# Designing a nanobody against an EVE domain protein

The target is an EVE domain-containing protein from Chloroflexota. Its binding site spans one face of a helix and the neighboring loops and strands.

Target sequence: MSQRNRQSRSSIGRNFWMFVEAPQNFEITREIDFSLFGMGAKYRRRAERMQPQDRVLFYINGVRKWPASATITSTYFEDNSPLWHPTTRGESFQYRVKLKPDIVLDEEDYIDAMILGPRLDYVKRWAPENWPLAFWDRLHLLPQRDFRLIEGEMERITSRNNRTNKRENPEPRTDDDNDVGMINDEIRNQAETPPSDRSDDDSSTENCSQLE

Starting nanobody: EVQLVESGGGLVQAGGSLRLFCAASGFTSGIYFMAWLRQAPGKRREWVAYISLSGITFYADSVRDRFTISRDNAKNTVSLQMNSLKPEDTAIYFCAALEVIIDSSTGNADVEIHWGQGTQVTVSS

Co-folded model of the target and the binder:
Amino acid sequence: MSQRNRQSRSSIGRNFWMFVEAPQNFEITREIDFSLFGMGAKYRRRAERMQPQDRVLFYINGVRKWPASATITSTYFEDNSPLWHPTTRGESFQYRVKLKPDIVLDEEDYIDAMILGPRLDYVKRWAPENWPLAFWDRLHLLPQRDFRLIEGEMERITSRNNRTNKRENPEPRTDDDNDVGMINDEIRNQAETPPSDRSDDDSSTENCSQLE
Amino acid sequence: EVQLVESGGGLVQAGGSLRLFCAASGFTSGIYFMAWLRQAPGKRREWVAYISLSGITFYADSVRDRFTISRDNAKNTVSLQMNSLKPEDTAIYFCAALEVIIDSSTGNADVEIHWGQGTQVTVSS
Repeated sequence: MSQRNRQSRSSIGRNFWMFVEAPQNFEITREIDFSLFGMGAKYRRRAERMQPQDRVLFYINGVRKWPASATITSTYFEDNSPLWHPTTRGESFQYRVKLKPDIVLDEEDYIDAMILGPRLDYVKRWAPENWPLAFWDRLHLLPQRDFRLIEGEMERITSRNNRTNKRENPEPRTDDDNDVGMINDEIRNQAETPPSDRSDDDSSTENCSQLE
Repeated sequence: EVQLVESGGGLVQAGGSLRLFCAASGFTSGIYFMAWLRQAPGKRREWVAYISLSGITFYADSVRDRFTISRDNAKNTVSLQMNSLKPEDTAIYFCAALEVIIDSSTGNADVEIHWGQGTQVTVSS
């Protein structure tokens, strides 16, 4: 075993991938707890670049949402078991990597790419009305900044949900279909919107709604 | 040991219907997907229908809208309703299970495929 190979994996910056799935195949991936991803021969050279500790964002095409992040835990391997099914002509899944999920959002919290997508360096070559076409392929290698922007929003969502779950066990029904900026009034006192800016305070006085 | 037992095959006239059943037992994980494949004389085995654990289905184009796969998780059975049968549907039909086994310590998964013995379907013209 090469010593250089181990050192280069631990010391070289890891790659930041986006894995794209059609909605029905994404549901298969959810059913296996995000533990595997498969790709066809078109992607063999990119699969050869994947290494343990590389990072992954999942993207659901069609609905344009980011539901989860993960870490690659293997080099690629070949497996012809028919776990996923073609949604376009010639699609196949025989080259696979093993994954460990890192952040998995509830479906109501999936990040809408129309909100963050236009801010990505990855899409800047596309006209503003066409930037979703940048995600046409099954695999994308993202700039680290883009990956961190999207995963950072996932972290904010999960932190918010953890505080909410600590306060009130099951989520009760809500009367409003739209959030009119009332999301955080129970966190603060009942006073309205002081647009305080600074250093955002302790977490109990910072309201997430000011970020809307 | 995983066992898959098919039933319901037989001889039917073109335009008729058959319902195949597969009883499954012995899985070591709770994650398994069920499928029907078929092998016509002189042909490769081909996927016909697939159903995920939660009921998501896929069909080969040649059987779409004529065949329906369903599963009963309480009884560990899967069935294939085959309507408007054609002579080219003549084949041995196999039940298959794809079992996903996730190592609890690493999160890594392996996929194992289990096969039934097959049941003959013959569609006469």

All structures and effects on binding here are computed, not measured. Every mutation is made in the binder, and each mutant is compared with the parent sequence, meaning the best design so far.

## Mutant 1

Q: Would L53H tighten or loosen the grip on the target?

A: Neither, by prediction, so the parent sequence stays. Binder residue 53 hydrogen-bonds to target Glu31 through its backbone, which histidine offers just as leucine does.

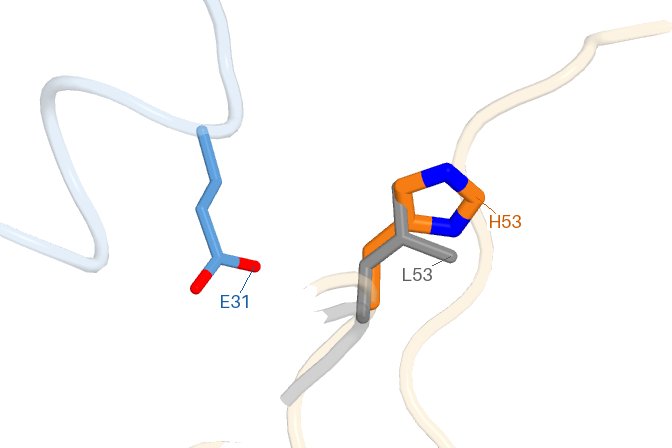
L53H beside target Glu31, with the old side chain gray, the new one orange and the target blue. Only one of the repeated predictions is pictured each time, with dashes for its possible hydrogen bonds; the description keeps to bonds found in a majority of the models.

## Mutant 2

Q: What would you expect from Y50V, L98Y and G107F together?

A: Expect weaker binding; the parent sequence stays. Binder Tyr50 lies against target Ile28 and His85 and hydrogen-bonds to the Leu83 backbone. Valine, short and without a hydroxyl, meets only target Pro82 in a shifted pose. That loss may outweigh binder Phe107's new contact with target Lys100, while binder Tyr98 keeps leucine's partners.

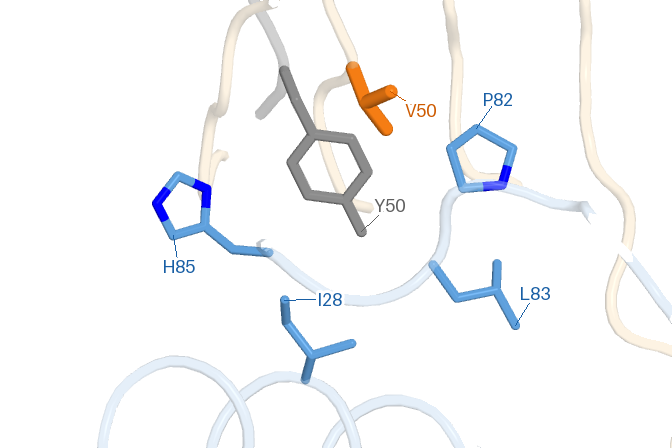
Y50V with target Ile28, Pro82, Leu83 and His85.

## Mutant 3

Q: Following F33V and L53I, how does the binder compare with the parent sequence?

A: It is predicted to bind far worse and is dropped. The mutant cannot be placed reliably, so its contacts are unknown. Valine is probably too small to replace binder Phe33, whose ring covers target Ile28, Glu31, Ile32 and Leu83.

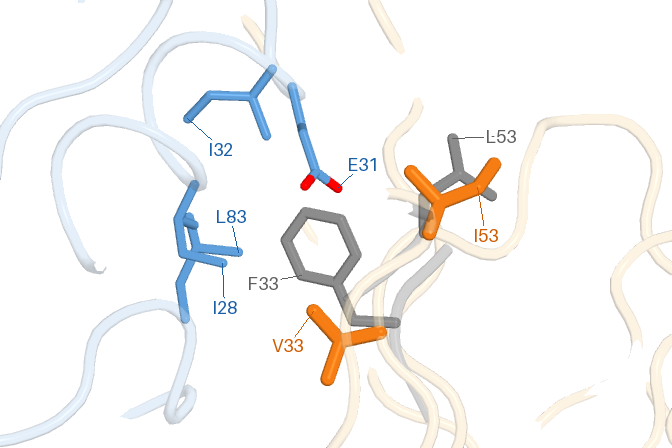
F33V and L53I overlaid on the earlier pose, with target Ile28, Glu31, Ile32 and Leu83.

## Mutant 4

Q: Could Y50W, I102Y and N108D weaken the interaction?

A: Yes, the predicted loss is large, and the parent sequence stays. No dependable arrangement emerges. Larger rings may crowd the places where binder Tyr50 meets target Ile28 and His85 and binder Ile102 meets target Ser35. Any attraction between binder Asp108 and target Lys98 seems insufficient to compensate.

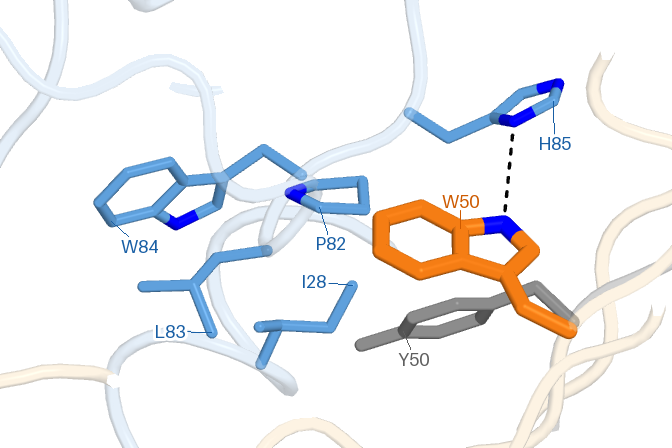
Y50W with target Ile28 and Pro82 through His85.

## Mutant 5

Q: How would L53R change the interaction?

A: It is predicted to strengthen it, making this the new parent sequence. Binder Arg53 keeps its backbone hydrogen bond to target Glu31 and adds a bond to that residue's backbone. Leucine's side chain cannot donate one, and histidine's may lack the reach. The pose also shifts, bringing binder Ile102 onto target Ile32.

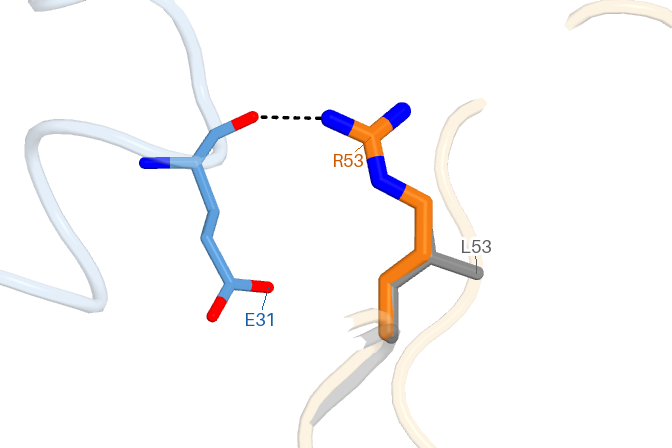
L53R beside target Glu31, with the old binder overlaid on the new pose.

## Mutant 6

Q: What do F58Y, L98I and S104R do to the strength of the complex?

A: They strengthen it in the model, and all three carry forward. Binder Ser104 has no stable partner, whereas the long, positive arginine forms a salt bridge with target Asp33. Binder Tyr58 keeps target His85 and trades Gln24 and Ile28 for Pro86, while binder Ile98 stays on target Pro82. Hydrogen bonds also appear from binder Gly107 and Asn108 to target Thr73 and Lys98, respectively. The salt bridge plausibly helps, but no mutation is tested alone.

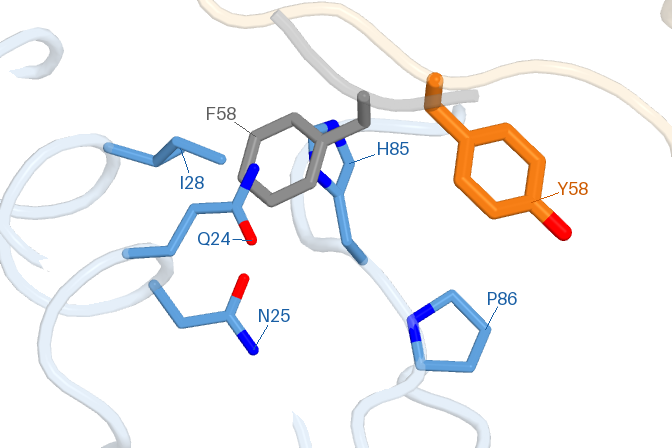
F58Y with target Gln24, Asn25, Ile28, His85 and Pro86.

## Mutant 7

Q: Would Y50I and S52N tighten or loosen the grip?

A: Loosen it greatly, by prediction, so neither is kept. Binder Ile50 retains target Pro82 but loses tyrosine's contact with His85 and its hydrogen bond, now to the Trp84 backbone. Binder Asn52 still bonds to target Glu31, but binder Ser54 loses its side-chain bond there as the pose shifts. Both losses may contribute.

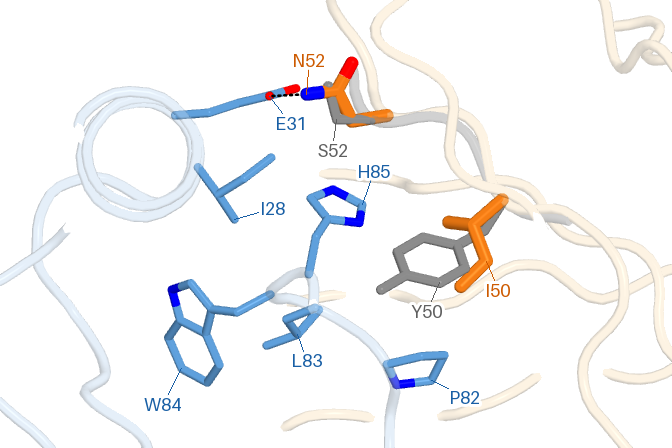
Y50I and S52N with target Ile28, Glu31 and Pro82 through His85.

## Mutant 8

Q: What would you expect if Y32N were applied?

A: Expect much weaker binding; the parent sequence stays. Binder Tyr32 has no consistent target contact, and asparagine only grazes target Glu31. Yet binder Arg53 and Ser54 both lose their backbone bonds to that glutamate, suggesting that the tyrosine supports the shape of the binding loops.

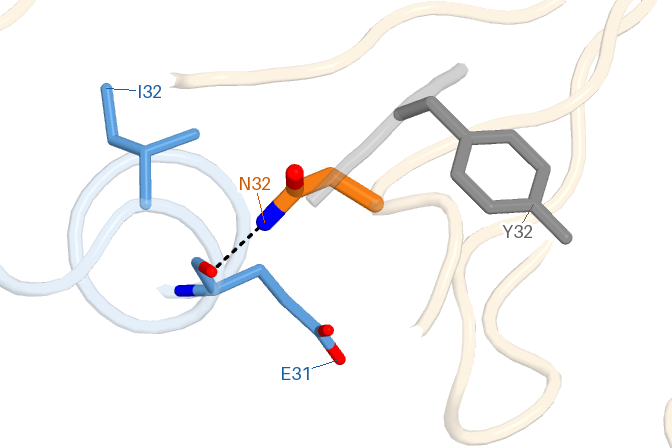
Y32N with target Glu31 and Ile32.

## Mutant 9

Q: Following S54D and D110N, how does the binder compare with the parent sequence?

A: It is predicted to bind better and becomes the parent sequence. Binder Asp54 keeps the backbone bond to target Glu31 but loses serine's side-chain bond and brings two negative charges together. Binder Asn110 replaces a salt bridge to target Lys98 with a hydrogen bond. Although binder Ala109 gains target Ser35, the contacts do not readily explain the improvement.

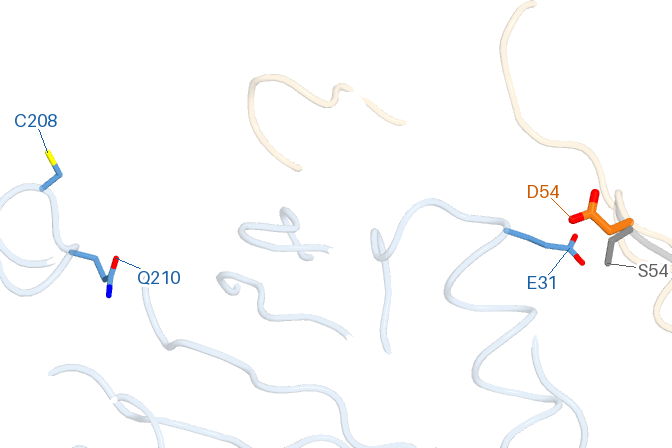
S54D with target Glu31, Cys208 and Gln210.

## Mutant 10

Q: Could R53Y, I102V and N108S weaken the interaction?

A: Yes, severely in the model, and they are dropped. With no trustworthy pose, the reasons are guesses. Tyrosine may forfeit arginine's extra bond to target Glu31, valine offers less surface to target Ile32 and Ser35, and serine may fall short of target Lys98.

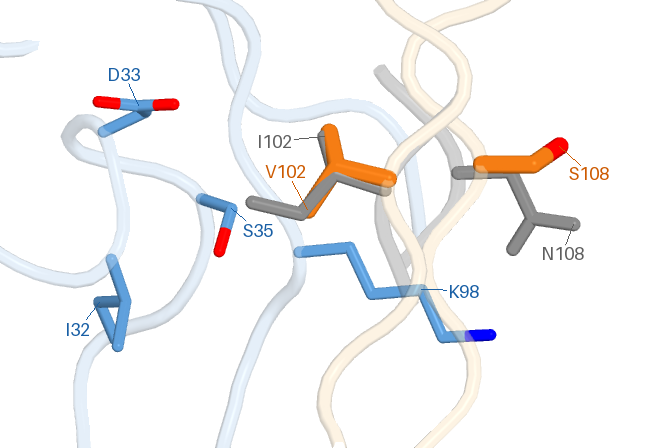
I102V and N108S overlaid on the earlier pose, with target Ile32, Asp33, Ser35 and Lys98.

## Mutant 11

Q: How would I31L and Y58L change the interaction?

A: They are predicted to weaken it sharply, so the parent sequence stays. Binder Leu31 loses isoleucine's hold on target Ile32, and binder Leu58 exchanges target Pro86 for Gln24. Binder Tyr50 also loses its bond to target Trp84. Shape, beyond hydrophobicity, appears to matter at one or both positions.

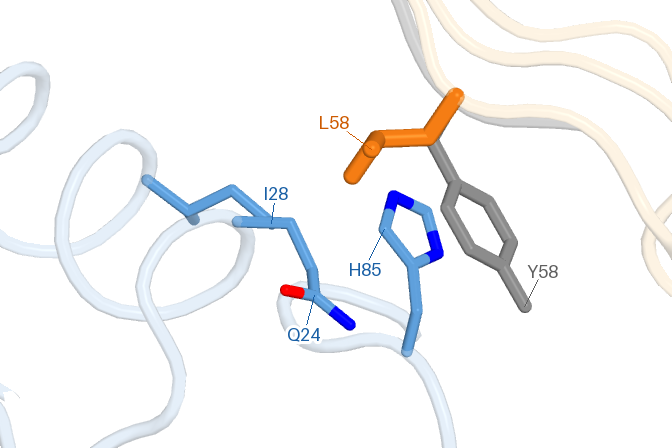
Y58L with target Gln24, Ile28 and His85, the old binder overlaid on the new pose.

## Mutant 12

Q: What do F33L, Y50R and I102N do to the strength of the complex?

A: Its computed strength falls steeply, and none is kept. Binder Leu33 leaves the patch of target Ile28, Ile32 and Leu83, and polar binder Asn102 merely brushes isoleucine's partners. Binder Arg50 reaches target Ile28 and the Leu83 backbone but gives up Pro82, Trp84 and His85. The pose shifts and bonds to target Glu31 break, perhaps because the hydrophobic support is gone.

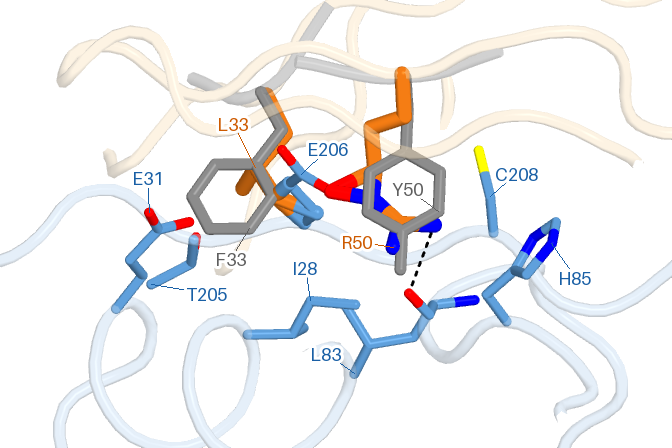
Y50R and F33L near target Ile28, Glu31, Leu83 and His85, the old binder overlaid on the new pose.

## Mutant 13

Q: Would I102T and A109F tighten or loosen the grip?

A: The modelled grip is far looser, so the parent sequence stays. The new contacts are uncertain. Binder Ala109 nestles against target Ser35 and Leu36 while its backbone bonds to Lys98, so a ring may not fit. Binder Thr102 also puts a hydroxyl where isoleucine meets hydrophobic target Ile32.

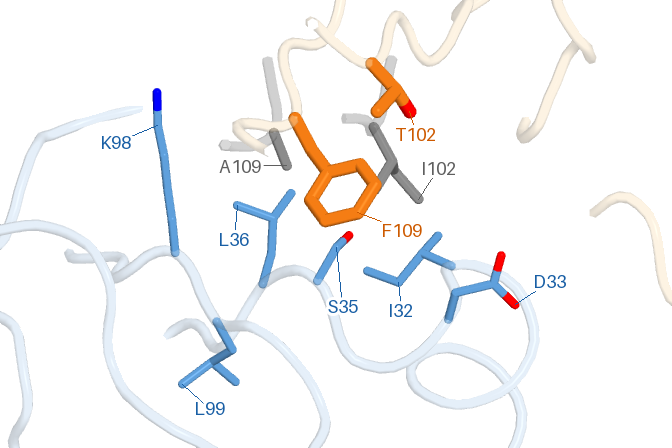
A109F and I102T overlaid on the earlier pose, near target Ile32, Ser35, Leu36 and Lys98.

## Mutant 14

Q: What would you expect from F33T and Y58V?

A: Expect far weaker binding; both are dropped. The mutant has no convincing placement. Its short, branched side chains probably cannot replace the rings covering target Ile28, Ile32 and Leu83 in one patch and His85 and Pro86 in the other.

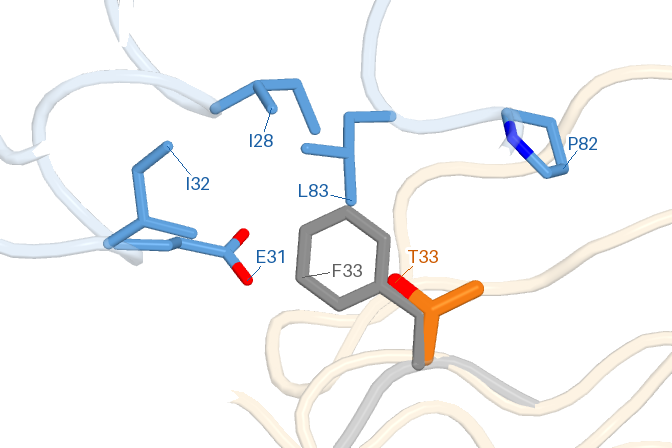
F33T overlaid on the earlier pose, with target Ile28, Glu31, Ile32, Pro82 and Leu83.

## Mutant 15

Q: Following R53N and Y58S, how does the binder compare with the parent sequence?

A: It is predicted to bind much worse and is not kept. Binder Asn53 only skims target Glu31, losing both of arginine's bonds, and binder Ser58 hardly reaches target His85. The pose moves, and bonds to target Trp84 and Thr73 disappear. Both replacements may be too short.

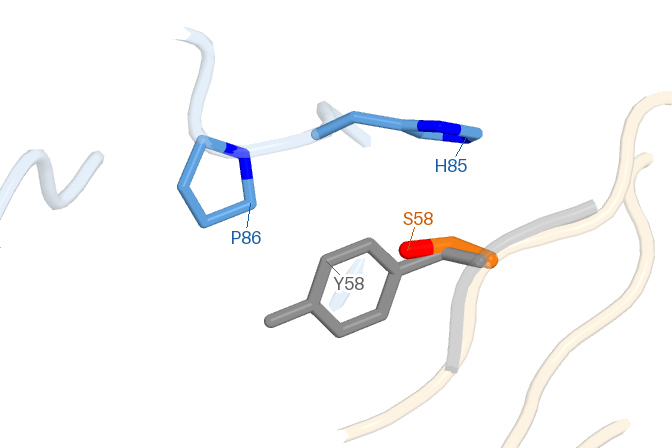
Y58S with target His85 and Pro86.

## What the target wants

The best design is mutant 9, which carries L53R, S54D, F58Y, L98I, S104R and D110N. It is predicted to bind far better than the starting nanobody, with a confidently modelled interface.

Final sequence: EVQLVESGGGLVQAGGSLRLFCAASGFTSGIYFMAWLRQAPGKRREWVAYISRDGITYYADSVRDRFTISRDNAKNTVSLQMNSLKPEDTAIYFCAAIEVIIDRSTGNANVEIHWGQGTQVTVSS

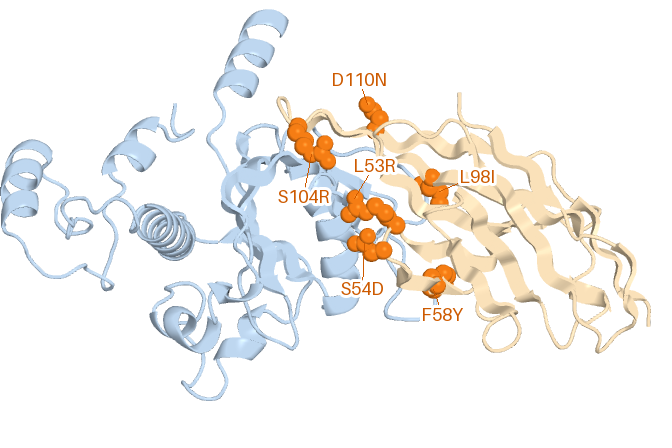
The final complex, with the target pale blue, the binder pale orange and mutated side chains as orange spheres.

The predictions favor an aromatic center: binder Phe33 on target Ile28, Ile32 and Leu83, and binder Tyr50 and Tyr58 along the target's Pro82–Pro86 loop. Beside it they favor hydrogen bonds from binder residues 52–54 to target Glu31, with Arg53 the only gain shown by a single mutation.

In the binder's CDR3 loop, the favored design has hydrophobic Ile98 and Ile102, small Ala109, positive Arg104 facing target Asp33, and asparagines at 108 and 110 facing target Lys98. These preferences, like that for binder Asp54, rest on grouped mutations.

The predictions argue against combinations that shrink the central rings, replace binder Tyr50 or Ile102, or enlarge Ala109. They also favor keeping binder Tyr32, which seems to matter without holding the target directly.